Mutating a minibinder against UPF0301 protein AMJ62_00500

The target was UPF0301 protein AMJ62_00500 from Myxococcia.

Target sequence: MRCPFFNHTLVLLVDHGDEGSFGFVINRRTDLDMTDVFNEVGVRVRAEGAVRAPVLLGGPVAPESGWILYDAEGIPAPSSGKTITVGDRIACSASVDLLERIARGDGPDTCAMMLGYSGWGAGQLESEMRQGSWIPVDLDYHLVFDTPIEKRWEAALATLGIDPALVIDSQIGSA

Starting binder sequence: SRARLREIADRTFREFLDWNIDDPSQPPKLAVSVALDGNEPQGSDPATSSWPTEEELKDWGPRPRELIRAAFRLRRR

Computed backbone of the complex, before any changes:
């Protein structure tokens, strides 16, 4: 495997068009969680719940760019910062307001911190898909919010009826 | 089998070419790394991407904390 970051990765696409594509890897965790985030930025924690949400490596671009991935159902939009919505229920927000709401227990029940993002230039993702580097899969919200991080890649393939073992064999057994 | 995997990949690719992320009637999509026939994903900002090797990733222990601090400096009031 030549690019170890993208081996067995699952990218949530949040922008896509003629100029390229933009997204976040959602299945690579660090050994940190939101408790570590609050400690590093000095935000007081008053609540349980999402405080133990994981910190993920969202991609190779701008790894110092911090985003909160969350279930936005019933959650007021953050008052500041950038928020990108995906479908009806997913949001990715670079907002200290949202971070502070989570620390108070007024945030979404389900969230994760993401560091960095993934991008493709014009036509690049399509070319990589045509070559067989990626398979597009329709989003299943339970995969993002209810599936353990380490199982998300396999779960995404399963929605297409693909046995992960066949993908692994194709990578190593092609003769 | 491999032929079925390729058939699924071809069908989903054709559907992807018609996908409009701004159309609320169409579901969002995930890109799933598979590397069929050894074609490794590249996925990157085309101009600047330089990802650490797997060996370098093992040394990222303290780096996420530094990255968290940097991320929130840009978002301080």
């Amino acid at each position: 495997m030549r690019c170890p970051f993208f081996n067995h990765t699952l990218v949530l696409l949040v922008d896509h068009g003629d100029e390229g594509s933009f997204g976040f890897v959602i299945n690579r965790r660090t050994d940190l969680d939101m408790t570590d985030v609050f400690n590093e930025v000095g935000v007081r924690v008053r609540a349980e719940g999402a405080v133990r949400a994981p910190v993920l490596l969202g991609g190779p671009v701008a790894p110092e760019s911090g985003w909160i991935l969350y279930d936005a159902e019933g959650i007021p939009a953050p008052s500041s910062g950038k928020t990108i919505t995906v479908g009806d229920r997913i949001a990715c927000s670079a907002s200290v307001d949202l971070l502070e709401r989570i620390a108070r227990g007024d945030g979404p029940d389900t969230c994760a911190m993401m560091l960095g993002y993934s991008g493709w230039g014009a036509g690049q993702l399509e070319s990589e898909m045509r070559q067989g580097s990626w398979i597009p899969v329709d989003l299943d919200y339970h995969l993002v919010f209810d599936t353990p991080i380490e199982k998300r890649w396999e779960a995404a393939l399963a929605t297409l009826g693909i046995d992960p073992a066949l993908v692994i064999d194709s990578q190593i057994g092609s003769a | 089998s491999r032929a079925r995997l390729r058939e699924i990949a071809d069908r989903t690719f054709r559907e992807f070419l018609d996908w409009n992320i701004d159309d609320p009637s169409q579901p969002p999509k995930l890109a799933v790394s598979v590397a069929l026939d050894g074609n490794e994903p590249q996925g990157s900002d085309p101009a600047t991407s330089s990802w650490p090797t797997e060996e370098e990733l093992k040394d990222w222990g303290p780096r996420p904390r530094e990255l968290i601090r940097a991320a929130f400096r840009l978002r301080r009031r």

All structures and outcomes here were computed, and none was checked by experiment.

The first mutant changed binder valine 34 to threonine and made no real difference to predicted binding. In this loop, valine had rested against target Trp134, Ile135 and Val167. Threonine, similar in shape but carrying a hydroxyl, kept the latter two and added hydrogen bonds to the target backbone at Gly132 and Ser133. These may only have repaid the cost of burying a polar group. The starting design remained the current lead.

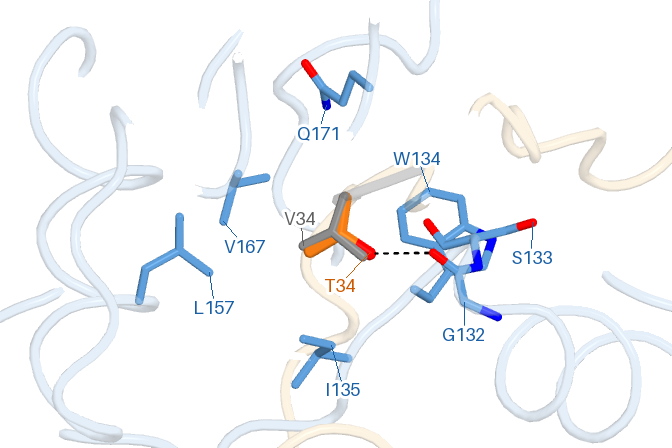
Valine 34 to threonine, with the old side chain gray, the new one orange and target residues, including Gly132, Ser133 and Ile135, blue. Each close-up shows one of several predicted models, with close polar atoms joined by dashes; some don't hold up in repeat predictions, and the text doesn't count them.

Phenylalanine 72 to methionine, in the loop after the binder's second helix, left predicted affinity about level. The ring had touched target Val37, Val41, Leu99 and Met113. Methionine kept Met113 but otherwise lay against Gly66, Ile68, Ala94 and Val96, apparently trading one largely nonpolar patch for another. It was not kept.

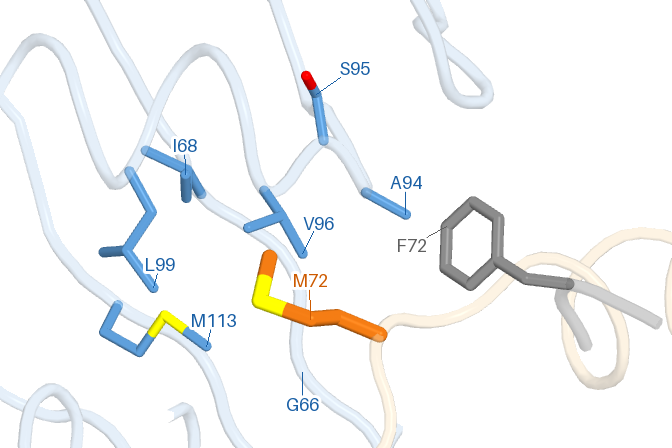
Phenylalanine 72 to methionine near target Ile68, Val96 and Met113, with the old binder overlaid on the new pose.

Isoleucine 68 to alanine, in the second helix, gave a predicted gain. Isoleucine had contacted target Val37, Glu40 and Leu115, whereas alanine sat against target Tyr117 and hydrogen-bonded to it through its own backbone. Binder Trp60 also picked up target Phe22 and Val61. The changed partners suggested that a smaller side chain let the helix settle into a more favorable position. This mutant became the current lead.

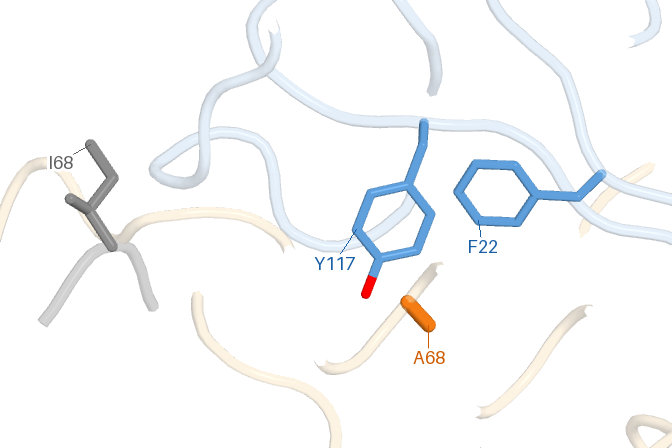
Isoleucine 68 to alanine beside target Phe22 and Tyr117, with the old binder overlaid on the new pose.

With Ala68 in place, proline 64 to phenylalanine was neutral by the score. Proline, early in the same helix, had touched target Gly20. Phenylalanine reached the rings of target Phe22 and Tyr117, and its backbone bonded to Asp15. However, binder Gly61 lost its backbone hydrogen bond with target Glu19, possibly offsetting the aromatic packing. Proline stayed.

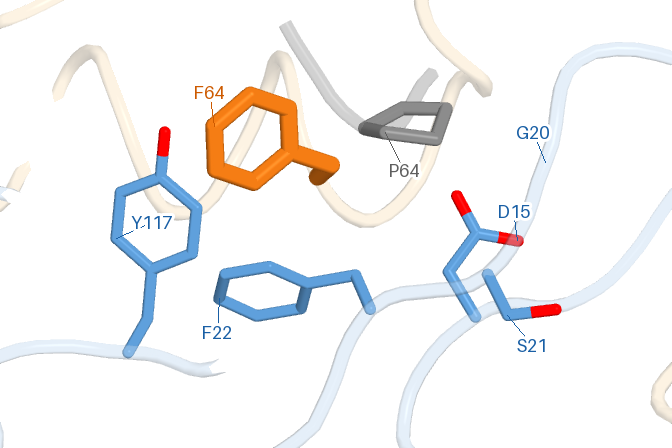
Proline 64 to phenylalanine with target Asp15, Gly20, Phe22 and Tyr117.

Leucine 30 to lysine, in the binder's strand, produced a large predicted loss and was dropped. Leucine had nestled among target Leu10, Leu12 and Leu139. Lysine retained these neighbors and even added a hydrogen bond to the backbone of target Asp138. The likely problem was placing a charge among leucines with no salt bridge to compensate for the water it shed.

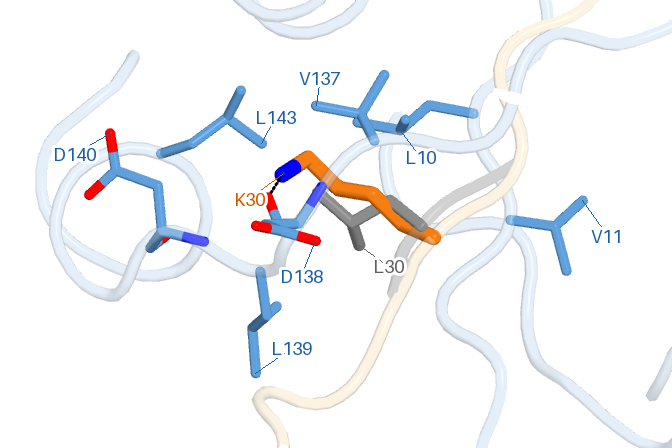
Leucine 30 to lysine among target Leu10, Val137, Asp138 and Leu139.

Shortening binder glutamate 40 to aspartate was expected to hurt. This loop residue had only grazed target Met1, Arg2 and Ser133, and aspartate still brushed the latter two. Elsewhere, the salt bridge from binder Glu66 to target Lys82 disappeared, but the local contacts offered no clear explanation. Glutamate was retained.

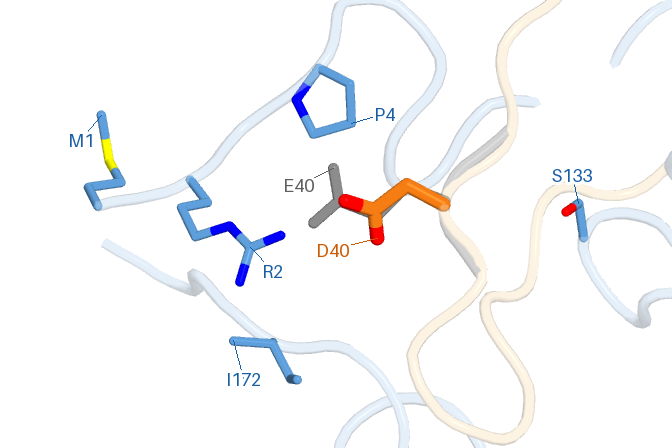
Glutamate 40 to aspartate near target Met1, Arg2 and Ser133.

Predicted affinity decreased with leucine 36 to tyrosine, in the same loop. Leucine had lain against target Gly132, and their backbones had shared a hydrogen bond. Tyrosine lost both interactions and only skimmed target Asn7 and Gln171. Its bulky ring probably did not fit where the loop hugged the target, and the current lead stood.

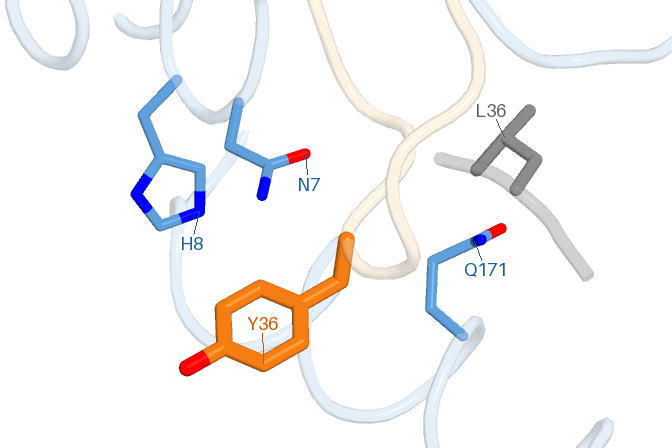
Leucine 36 to tyrosine near target Asn7, His8 and Gln171, with the old binder overlaid on the new pose.

The aspartate 37 to isoleucine mutant was a far poorer predicted binder and was discarded. Aspartate had made only glancing contact with target Ser170 and Ser174, and isoleucine found no stable partner. Binder Asn39 lost its backbone hydrogen bond to target Ser133. These changes hardly explained so large an effect, though a branched, nonpolar residue may have disfavored the loop's shape.

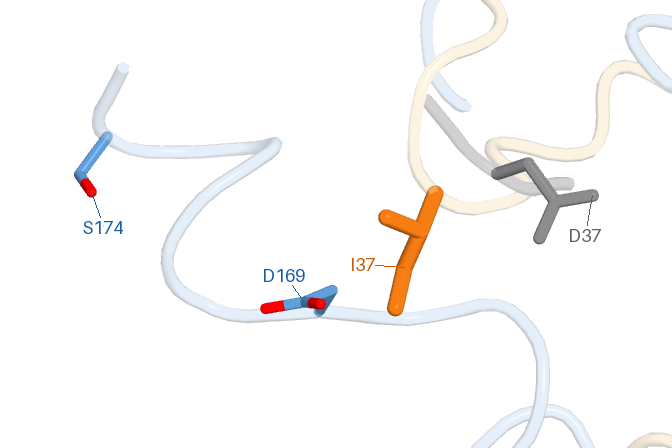
Aspartate 37 to isoleucine with target Asp169 and Ser174.

Next door, glycine 38 to methionine was inferior by the score. Glycine had scarcely reached target Ser174, and methionine made no lasting contact. Binder Asn39 again lost its bond to target Ser133, and binder Pro41 left target Phe6. Glycine allows backbone angles that strain other residues, which this loop may have needed. The current lead was unchanged.

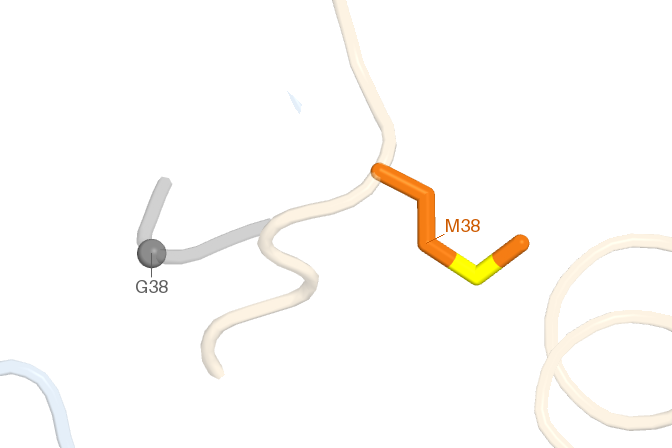
Glycine 38 to methionine, with the old binder overlaid on the new pose and no target residue near enough to draw.

Serine 33 to asparagine, at the strand's end, brought neither a predicted gain nor a loss. Serine's side chain had hydrogen-bonded to the target backbone at Phe6, His8 and Thr9, while asparagine's bonded at His8 and Ser133. Both kept their main-chain bonds to target Thr9 and Trp153, which perhaps mattered more. Serine remained.

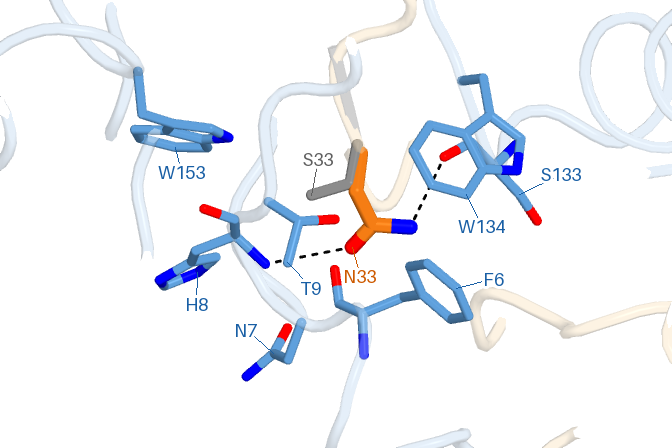
Serine 33 to asparagine with target Phe6, His8, Thr9 and Ser133.

Alanine 31 to methionine, in the middle of the strand, increased predicted affinity. Alanine had packed only against target Trp134. Methionine preserved that contact and the backbone pairing with target Val11 while extending to Leu13, Leu125, Met129 and Pro136. Its long, flexible side chain appeared to fill a hydrophobic pocket that alanine had left open. The mutant, carrying Met31 and Ala68, became the current lead.

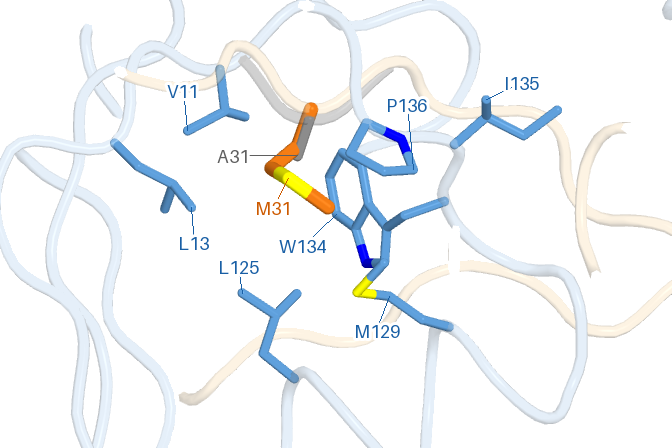
Alanine 31 to methionine among target Leu13, Leu125, Met129, Trp134 and Pro136.

In the first helix, alanine 9 to leucine gave a predicted loss and was set aside. Both residues touched target Ile135, so the extra bulk found no new partner. Binder Ile8 and Thr12 gained contact with target Leu160, but binder Arg6 lost its hydrogen bonds to the backbone of target Arg130 and Gln131. Leucine may have nudged the helix out of position.

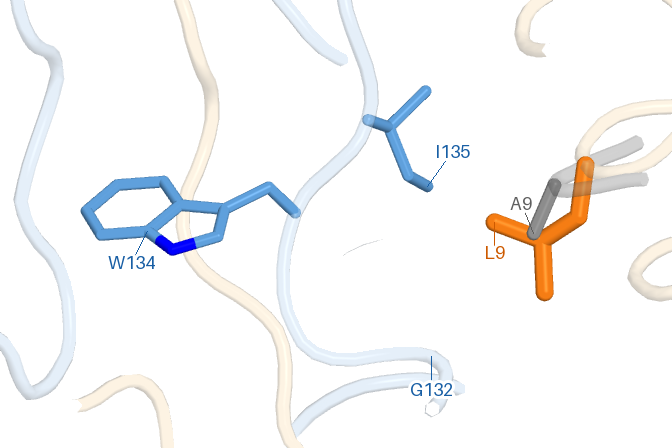
Alanine 9 to leucine beside target Gly132, Trp134 and Ile135.

Valine 34 to leucine roughly tied with the current lead by the score and was not adopted. Leucine held on to target Ile135 and Val167 and the backbone bond with Ser133, but gave up Trp134 and Gln171. Together with the earlier threonine mutant, this suggested some latitude in size and polarity here.

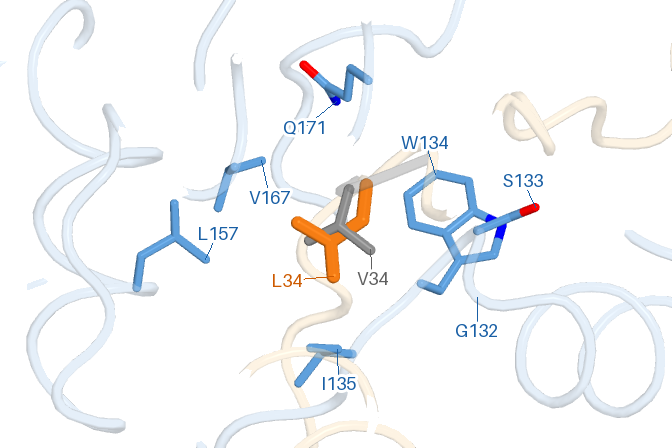
Valine 34 to leucine with target Ser133, Ile135, Val167 and Gln171.

Alanine 70 to leucine, at the end of the second helix, made a poorer predicted binder. Alanine had fitted against target Trp67 and Lys82, whereas leucine had no persistent target contact. The backbone bond between binder Gly61 and target Glu19 also vanished. The larger side chain plausibly unseated the helix, and alanine was kept.

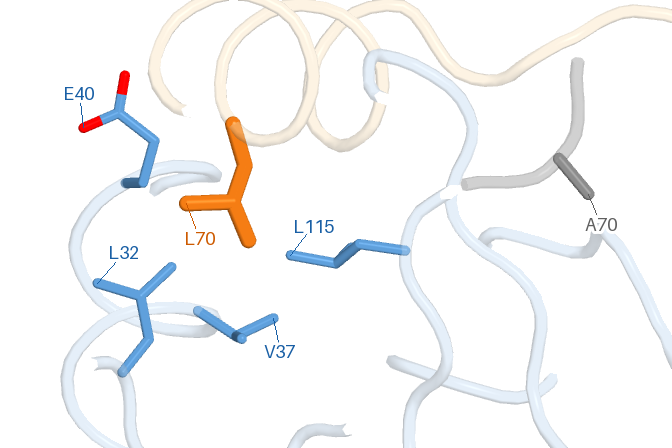
Alanine 70 to leucine with target Leu32, Val37, Glu40 and Leu115, the old binder overlaid on the new pose.

Serine 33 to alanine was expected neither to help nor to hurt. Removing the hydroxyl cost the hydrogen bonds to target Phe6 and His8, yet packing against His8, Thr9 and Trp134 survived, as did the main-chain bonds to Thr9 and Trp153. As with asparagine, the backbone seemed to do most of the work. The mutation was not carried forward.

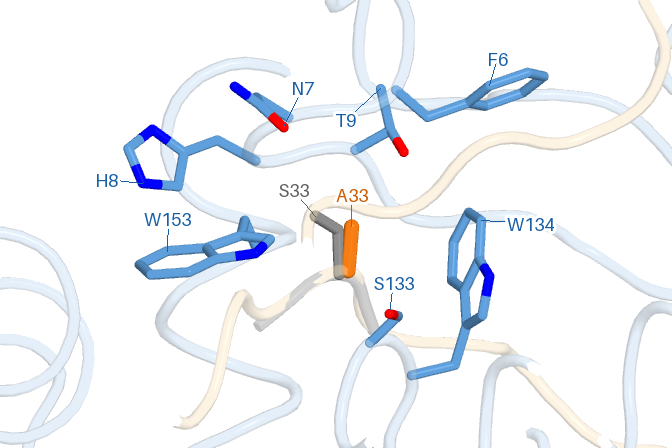
Serine 33 to alanine with target His8, Thr9, Trp134 and Trp153.

The best design overall combined isoleucine 68 to alanine with alanine 31 to methionine. It was a far better predicted binder than the start, with a confidently modelled interface.

Final binder sequence: SRARLREIADRTFREFLDWNIDDPSQPPKLMVSVALDGNEPQGSDPATSSWPTEEELKDWGPRPRELARAAFRLRRR

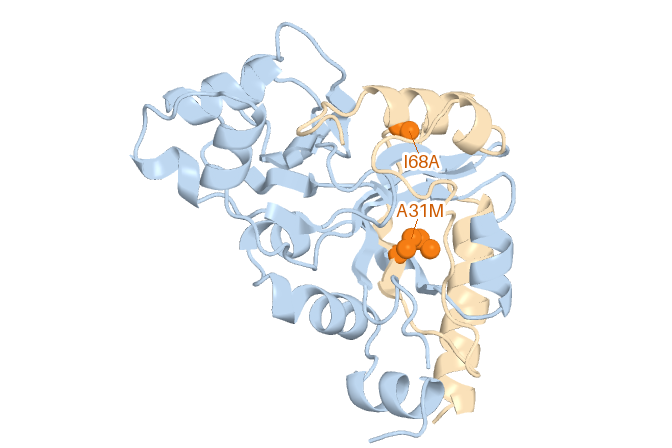
The final complex, with the target pale blue, the binder pale orange and the side chains of binder Met31 and Ala68 as orange spheres.

Taken together, the predictions favored a binder strand, residues 29 to 33, that paired with the target backbone and buried nonpolar side chains. Position 30 suited leucine, set among the target's own leucines, and position 31 suited a long hydrophobic residue reaching target Leu125 and Met129. In the second helix, alanine was preferred at 68 and 70, against target Tyr117 and Trp67 respectively, as it was at position 9 against target Ile135. Binder Phe13, Phe16, Val32 and Trp60 supplied further modelled packing but were never varied, while positions 33, 34, 64 and 72 tolerated the replacements tried.

The predictions argued against lysine at binder position 30, bulky aliphatic residues at 9, 68 and 70, and disturbing the loop residues Leu36, Asp37, Gly38 and Glu40. Each mutation of those loop residues was a predicted loss, even where the original hardly touched the target.